How can a nanobody's loops grip a largely helical surface where oily side chains lie among charged and polar ones? They must cover the hydrophobic groups without stranding those that need water or a hydrogen-bond partner. The target here is a DUF721 domain-containing protein, possibly just one domain of it. Every structure below is generated by a model, and every binding effect is predicted from those structures, not measured.

Target sequence: MKRIKDILNSVIEDIGIKKRVEVAEFVNFAQDFFFRNFGEEITHLFVKKKVLFVGVKSPALRTELQMKKLYLINKVNQEFGKEVIEDIRFIRGK

Starting nanobody: QVQLVESGGGLVQAGGSLRLSCAASGRTSSIVNMGWFRQAPGKERESVAAIQLLIGRTHYADSVKGRFTISRDNSKNTVYLQMNSLKPEDTAVYYCAARVGGYSDYSGGYDYWGQGTQVTVSS

In silico complex, binder last:
Amino acid sequence: MKRIKDILNSVIEDIGIKKRVEVAEFVNFAQDFFFRNFGEEITHLFVKKKVLFVGVKSPALRTELQMKKLYLINKVNQEFGKEVIEDIRFIRGK
Amino acid sequence: QVQLVESGGGLVQAGGSLRLSCAASGRTSSIVNMGWFRQAPGKERESVAAIQLLIGRTHYADSVKGRFTISRDNSKNTVYLQMNSLKPEDTAVYYCAARVGGYSDYSGGYDYWGQGTQVTVSS
């Protein structure tokens, strides 16, 4: 039973590693995506529980992006090639 | 790799209207911003209007706000400048410009320029 349990734990760890790598690759992609479109307005990005958080300096731009949220979710996932995120939250930039 | 062709310029009386078009061809998928600039004789080229192609965010020079409208077609390969309530001071060569994306250049530098179209507003 130890050998079967060890094999299962190894498989679970490999799956978890692949997911973490995918999220990191997605964050790098999303950072480039938002920065090339909006430049220095974009201060920071991270993913938490399938939500992409994007820091935006200008309150006006933040509001405009929020109004386009559903379009942007689909656009970012489509250009990445996988549906990694389910939501985007535009937050106050630093 | 990106070519811009302006059209729609001409002679118009003060108070009239013109619609400029800018057709982009080539590697247009890399374009993130398009804009209109103008240059009158003896003056520096100035920004008139710009549009961010991802979400359609627009910007206008104070001198044209409320009179000029920048827009784009559904393909995002053509942008327009609707110029209403034209004044003699609007007389200039109008240039279309495009900025392709990059990691750092938010400074407003434009990478590609059209050859320009003359707009002349008579009194």

Numbering runs sequentially along each chain, with no antibody scheme. Each step makes replacements in the working design, the best binder so far. At the outset, the binder's CDR2 loop meets the target through Gln52, Leu54, Ile55 and Arg57, while CDR1 and CDR3 make lighter contact.

Step 1. The binder's Leu54 nestles among the target's Phe33, Asn37, Phe38, Tyr71, Leu72 and Lys75, while Ser104 in CDR3 has no steady partner. If we introduce L54F and S104F, should we expect the binder to improve?

Result: No, expect a steep decline. The model cannot place this variant reliably. A phenyl ring may crowd the space that leucine fills, but this step cannot separate the two replacements.

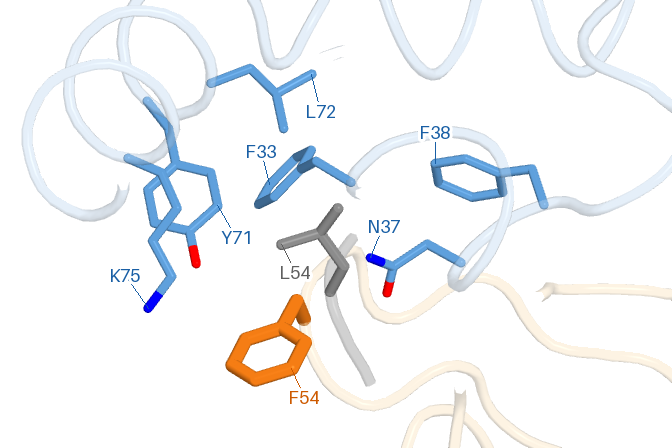
L54F laid onto the earlier pose near the target's Phe33, Phe38 and Tyr71, with the old side chain gray, the new one orange and target residues blue. Throughout, dashed lines are the polar contacts of just the one model drawn; the description keeps to bonds found in a majority of the models.

Step 2. Tyr106 in CDR3 rests against the target's Gly39. How is the predicted favourability of binding affected by Y106F?

Result: It is essentially unaffected. Phe106 has no lasting contact with the target, which suggests that neither the hydroxyl nor the Gly39 contact contributes much in this design.

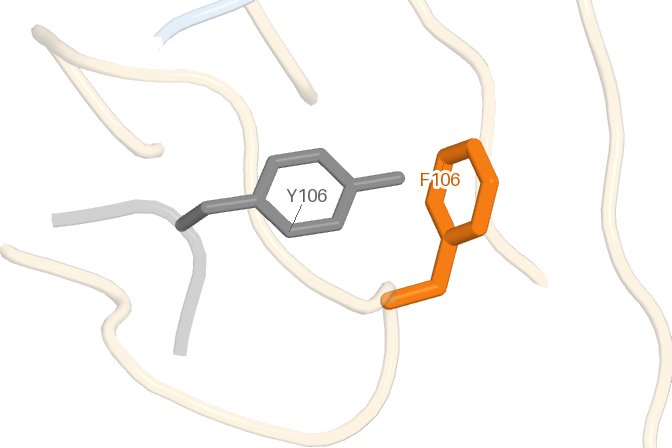
Y106F, with the old binder laid onto the new pose and no target residue close enough to draw.

Step 3. Val32 in CDR1 lies against the target's Arg36, and the binder's Tyr106 against Gly39. What do V32R and Y106L do to the interaction?

Result: They are predicted to loosen it. Arg32 meets the target's Asn37 instead, and Leu106 finds no steady partner. Repulsion from the target's Arg36 is a plausible cost, though losing the ring at 106 may also matter.

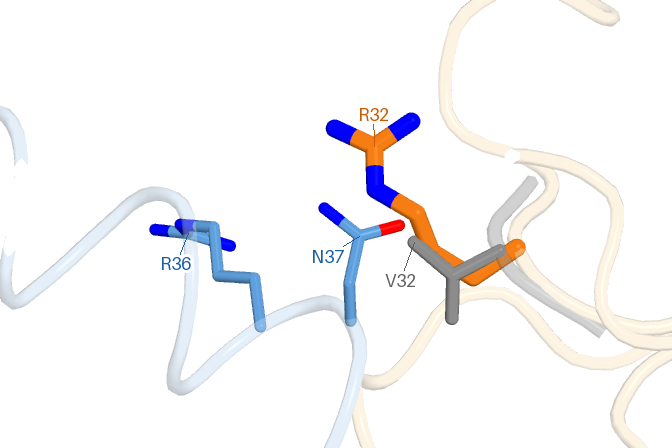
V32R beside the target's Arg36 and Asn37.

Step 4. Arg57 in CDR2 lies along the target's Leu61 and Glu64, forming a salt bridge with the latter. If we introduce R57W, should we expect an improvement?

Result: Yes, improvement is expected. Trp57 gives up the salt bridge but still covers the target's Leu61 and Glu64, and reaches Ala60 too. Its broad indole probably buries enough nonpolar surface to outweigh an ion pair that competes with water. The working design now carries R57W.

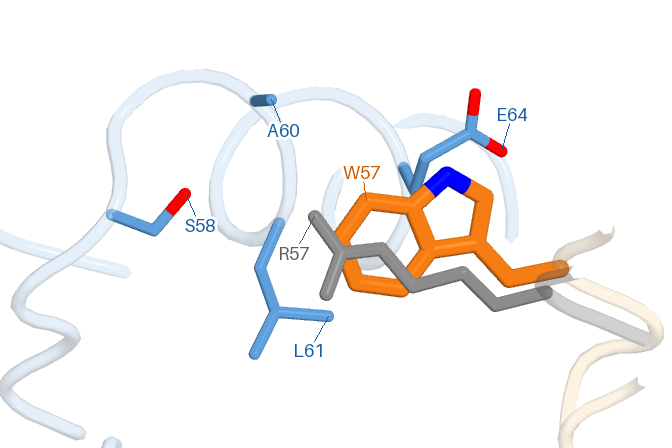
R57W beside the target's Ala60, Leu61 and Glu64.

Step 5. In the working design, Tyr103 of CDR3 only grazes the target's Arg36, Phe38 and Gly39. How does Y103K affect the computed favourability of binding?

Result: It stays about level. Lys103 brushes the target's Phe38, and the binder's Ser104 comes to rest on Glu41. A side chain so lightly engaged can apparently change character at little cost. The replacement is not kept.

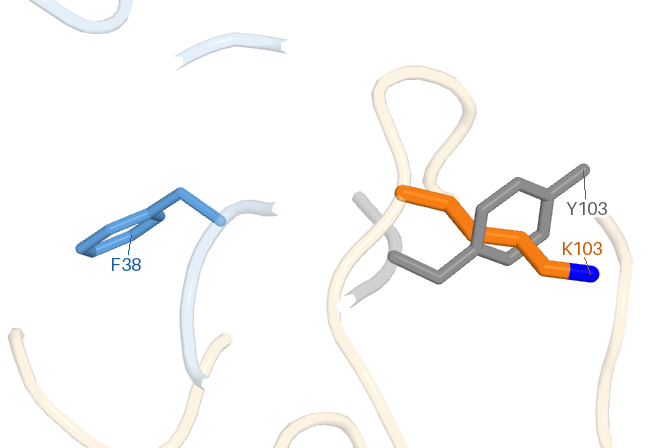
Y103K near the target's Phe38.

Step 6. The binder's Leu54 is now surrounded by the target's Phe33, Asn37, Phe38, Tyr71 and Leu72. What does L54R do to the interaction?

Result: It is predicted to loosen it severely, and no dependable bound arrangement emerges. Arginine is longer than leucine and charged, so it probably cannot enter this mostly hydrophobic pocket without crowding it or shedding water at a high price.

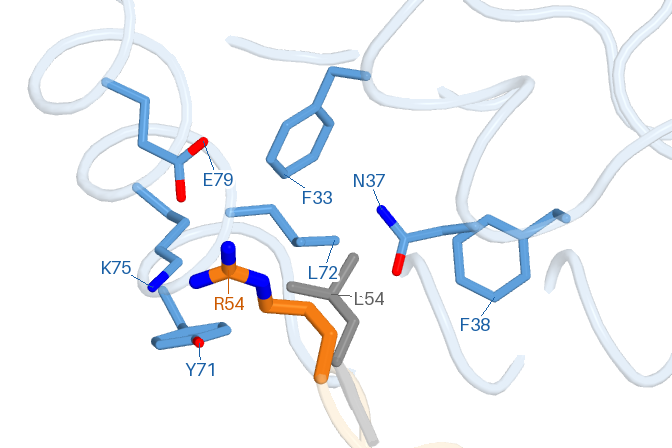
L54R laid onto the earlier pose, with the target's Phe33, Phe38, Tyr71, Leu72 and Lys75.

Step 7. Ser107 in CDR3 makes no consistent contact with the target. Should we expect S107T to improve the binder?

Result: No, expect no meaningful change. Thr107 is equally detached, so its extra methyl group seems to have nothing to cover.

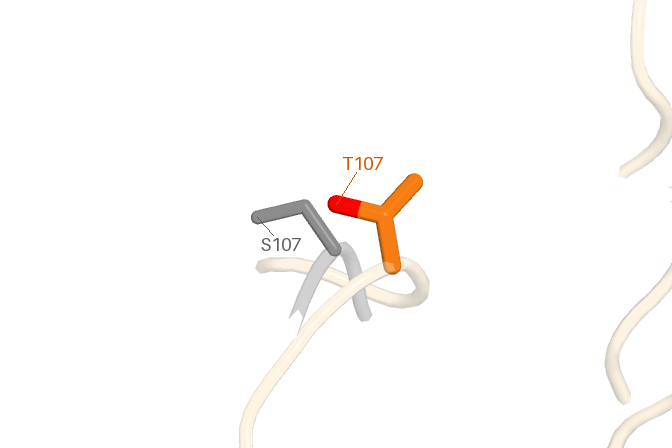
S107T, with no target residue near enough to draw.

Step 8. Take the binder's Leu54 again, set among the target's Phe33, Asn37, Phe38, Tyr71 and Leu72. How is the predicted favourability of binding affected by L54P?

Result: It goes down sharply, and the model fails to settle on a complex. Proline is nonpolar, but its ring folds back onto the backbone. It probably underfills the pocket and may also bend CDR2.

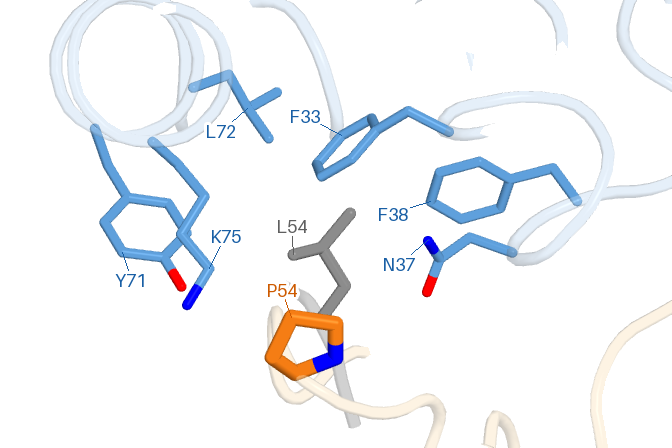
L54P laid onto the earlier pose, with the target's Phe33, Phe38, Tyr71 and Leu72.

Step 9. The binder's Tyr103 skims the target's Arg36, Phe38 and Gly39. What does Y103F do to the interaction?

Result: Nothing notable; the modelled interaction holds. Phe103 makes only glancing contact with the target's Phe38, Gly39 and Glu40. Tyrosine, lysine and phenylalanine fare alike here, as would suit a peripheral position.

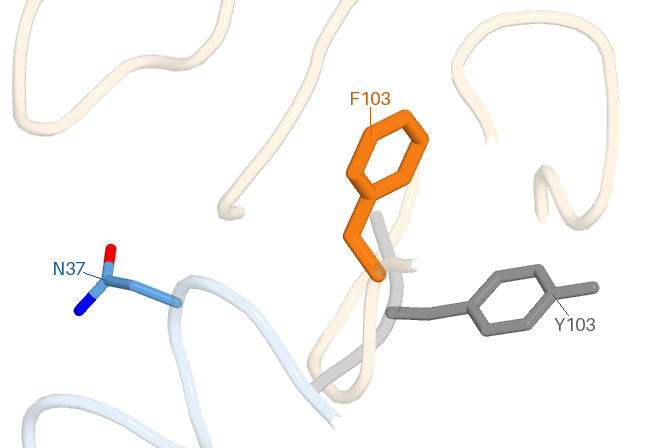
Y103F near the target's Asn37.

Step 10. The binder's Leu54 touches the target's Phe33, Asn37, Phe38, Tyr71 and Leu72, while Gly101 in CDR3 just reaches Arg36. If we introduce L54I and G101S, should we expect an improvement?

Result: No, expect a large decline. Ile54 keeps its other partners but loses Tyr71, and the binder's Ile55 trades the target's Leu72 for Leu61. Ser101 still only brushes Arg36. Isoleucine branches closer to the backbone than leucine and may fit less well, but losing glycine's flexibility could also be responsible.

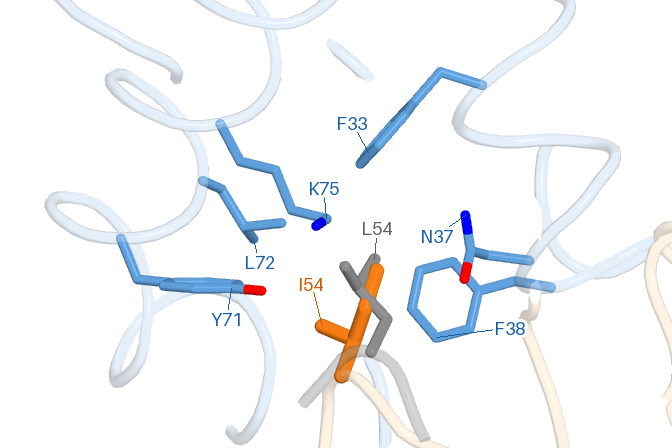
L54I among the target's Phe33, Asn37, Phe38, Tyr71 and Leu72.

Step 11. The binder's Val32 now sits against the target's Arg36 and Asn37. How does V32L affect the computed favourability of binding?

Result: It falls steeply. Leu32 retains only Arg36, the binder shifts on the target, and Trp57 loses touch with the target's Ala60. The longer side chain may push the loops out of register. Size alone is an incomplete explanation, since the earlier variant with the still longer arginine suffered less.

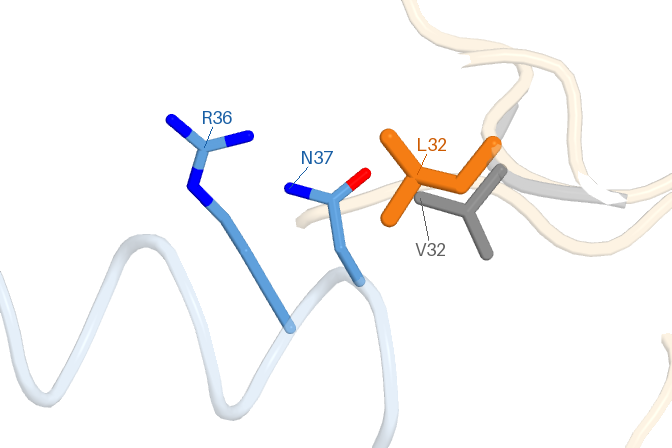
V32L beside the target's Arg36 and Asn37.

Step 12. Gln52 in CDR2 hydrogen-bonds to the target's Asn37 and leans on Phe38, while the binder's Trp57 covers Ala60, Leu61 and Glu64. What do Q52N and W57R do to the interaction?

Result: They are predicted to loosen it. Asn52 keeps both of glutamine's contacts, and Arg57 regains the salt bridge to Glu64 but leaves Ala60. Undoing the gain of step 4 could account for the decline, so the effect of the shorter amide remains uncertain.

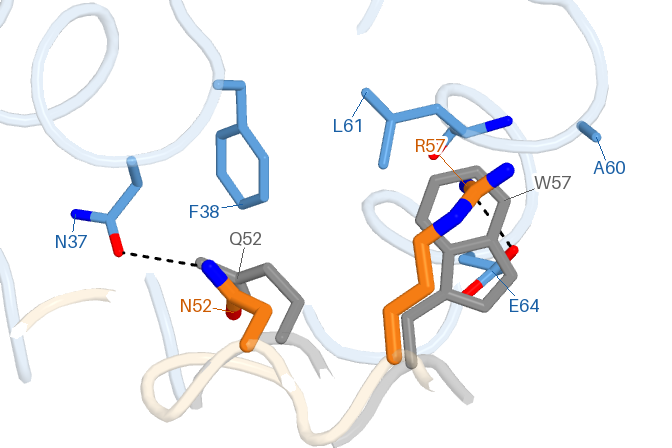
W57R and Q52N, with the target's Asn37, Phe38, Ala60, Leu61 and Glu64.

Step 13. The binder's Tyr103 lightly touches the target's Arg36, Phe38 and Gly39, and Ser104 has no regular partner. If we introduce Y103K and S104P, should we expect the binder to improve?

Result: Yes, improvement is expected. Lys103 merely grazes the target's Phe35 and Gly39, but Pro104 settles against Glu40 and forms a backbone-to-backbone hydrogen bond with it, necessarily through the proline carbonyl. The binder's Tyr106 also gains contact with the target's Phe38. Since Y103K alone changed little, proline probably drives the gain by holding CDR3 in a suitable shape, although it may need the lysine beside it. Both replacements join the working design.

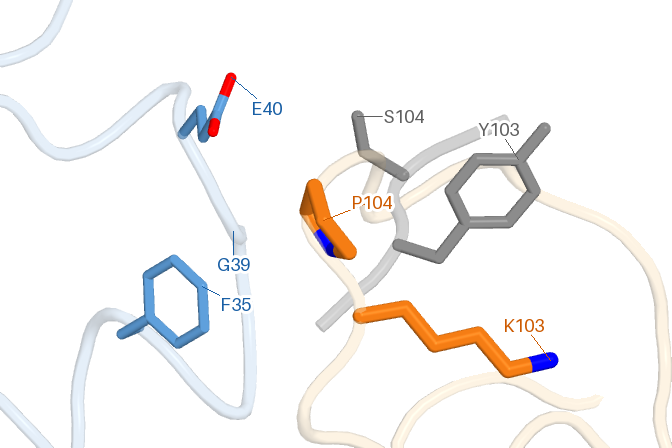
Y103K and S104P, with the old binder laid onto the new pose near the target's Phe35, Gly39 and Glu40.

Step 14. The backbone of Gly102 in CDR3 hydrogen-bonds to the backbone of the target's Arg36. How is the predicted favourability of binding affected by G102F?

Result: It goes down greatly. Phe102 reaches the target's Phe35, but the bond to Arg36 disappears. The binder's Pro104 also loses its bond and packing with Glu40, and Tyr106 leaves Phe38. Glycine probably allows a close approach or backbone turn on which these contacts depend.

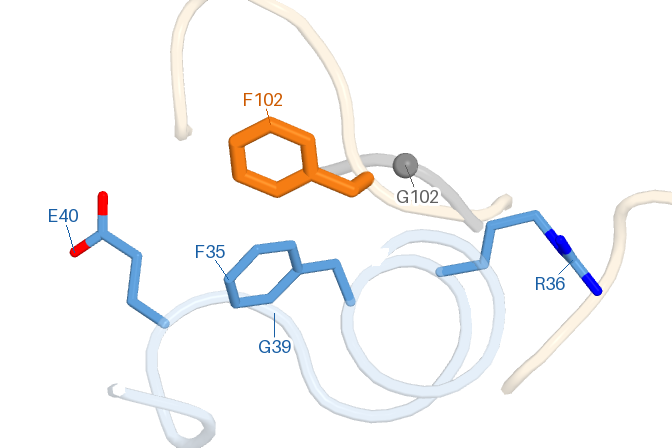
G102F beside the target's Phe35, Arg36, Gly39 and Glu40.

Step 15. In the present working design, the binder's Leu54 contacts the target's Phe33, Asn37, Phe38, Leu72 and Lys75. What does L54F alone do to the interaction?

Result: It is predicted to loosen it drastically, leaving no trustworthy placement. Here the replacement is isolated, as it was not in step 1. Aromatic neighbours evidently do not guarantee room for another ring, and phenylalanine is probably too bulky or too flat.

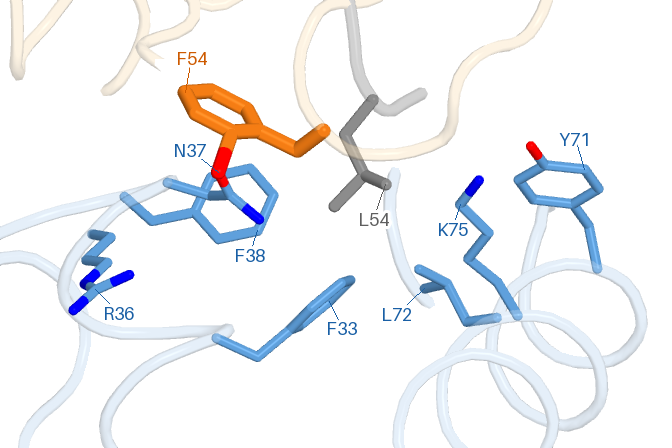
L54F with the target's Phe33, Asn37, Phe38, Tyr71, Leu72 and Lys75.

Step 16. Start again from the binder's Leu54, held by the target's Phe33, Asn37, Phe38, Leu72 and Lys75. Should we expect L54G to improve the binder?

Result: No, expect a severe decline. The model again finds no convincing complex. Removing the side chain presumably empties the pocket and makes CDR2 more flexible. Together, the variants at 54 point to a need for both hydrophobicity and a closely matching shape.

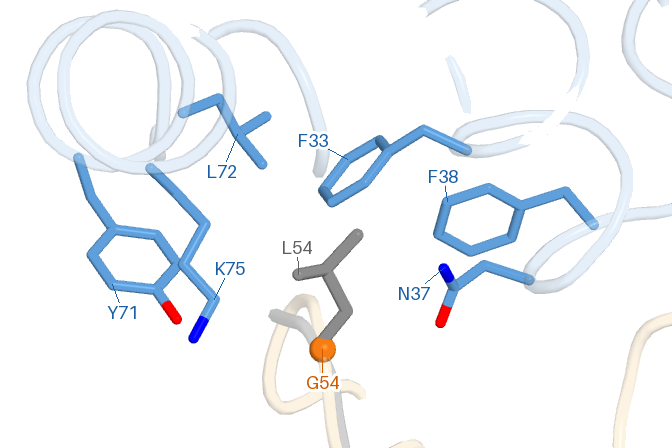
L54G laid onto the earlier pose, with the target's Phe33, Phe38, Tyr71 and Leu72.

Step 17. The binder's Gln52 bonds to the target's Asn37 and rests on Phe38, while Lys103 barely reaches Phe35 and Gly39. How do Q52M and K103I affect the computed favourability of binding?

Result: It drops sharply, and the bound arrangement becomes too uncertain to read. Methionine cannot reproduce the amide's hydrogen bond, making it the likelier cause given the earlier tolerance at 103. Neither replacement is tested alone, however, and a branched isoleucine could disturb CDR3.

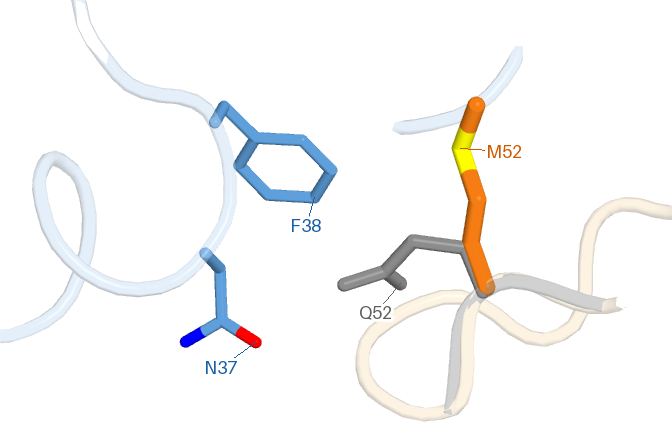
Q52M laid onto the earlier pose beside the target's Asn37 and Phe38.

The best design overall comes from step 13 and carries R57W, Y103K and S104P. It is predicted to bind far better than the starting nanobody, although its modelled interface is only moderately certain.

Final sequence: QVQLVESGGGLVQAGGSLRLSCAASGRTSSIVNMGWFRQAPGKERESVAAIQLLIGWTHYADSVKGRFTISRDNSKNTVYLQMNSLKPEDTAVYYCAARVGGKPDYSGGYDYWGQGTQVTVSS

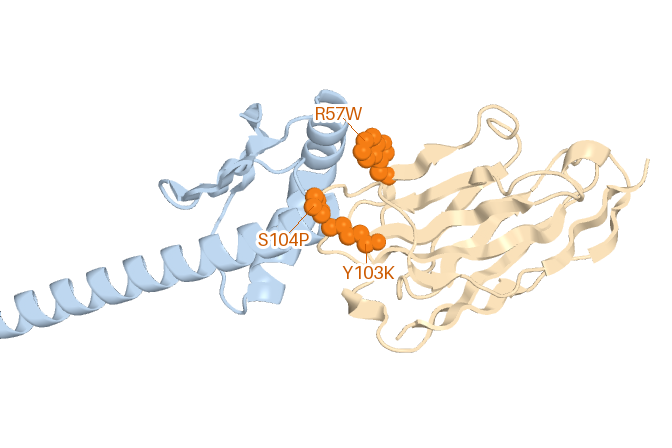
The whole final complex, with the target pale blue, the binder pale orange and the side chains that differ from the start as orange spheres.

What, then, does this target want from a binder? The predictions favour a CDR2 anchored by Leu54 in the pocket around the target's Phe33, Phe38 and Leu72, with Ile55 packing alongside. They favour tryptophan over arginine at binder position 57, covering the target's Ala60, Leu61 and Glu64. An amide at 52 to pair with the target's Asn37 appears useful, as does compact valine at 32 against Arg36 and Asn37. The framework's Lys76 also hydrogen-bonds to the target's Tyr71, though its importance is untested.

In CDR3, the predictions favour backbone shape: Gly102 and Pro104 bond to the main chain of the target's Arg36 and Glu40, while Tyr106 rests on Phe38 and Glu41. Binder positions 103 and 107 tolerate the single replacements tried. The changes the predictions advise against are a larger, smaller or charged residue at 54, a longer side chain at 32, bulk at 102 and, less certainly, loss of the amide at 52.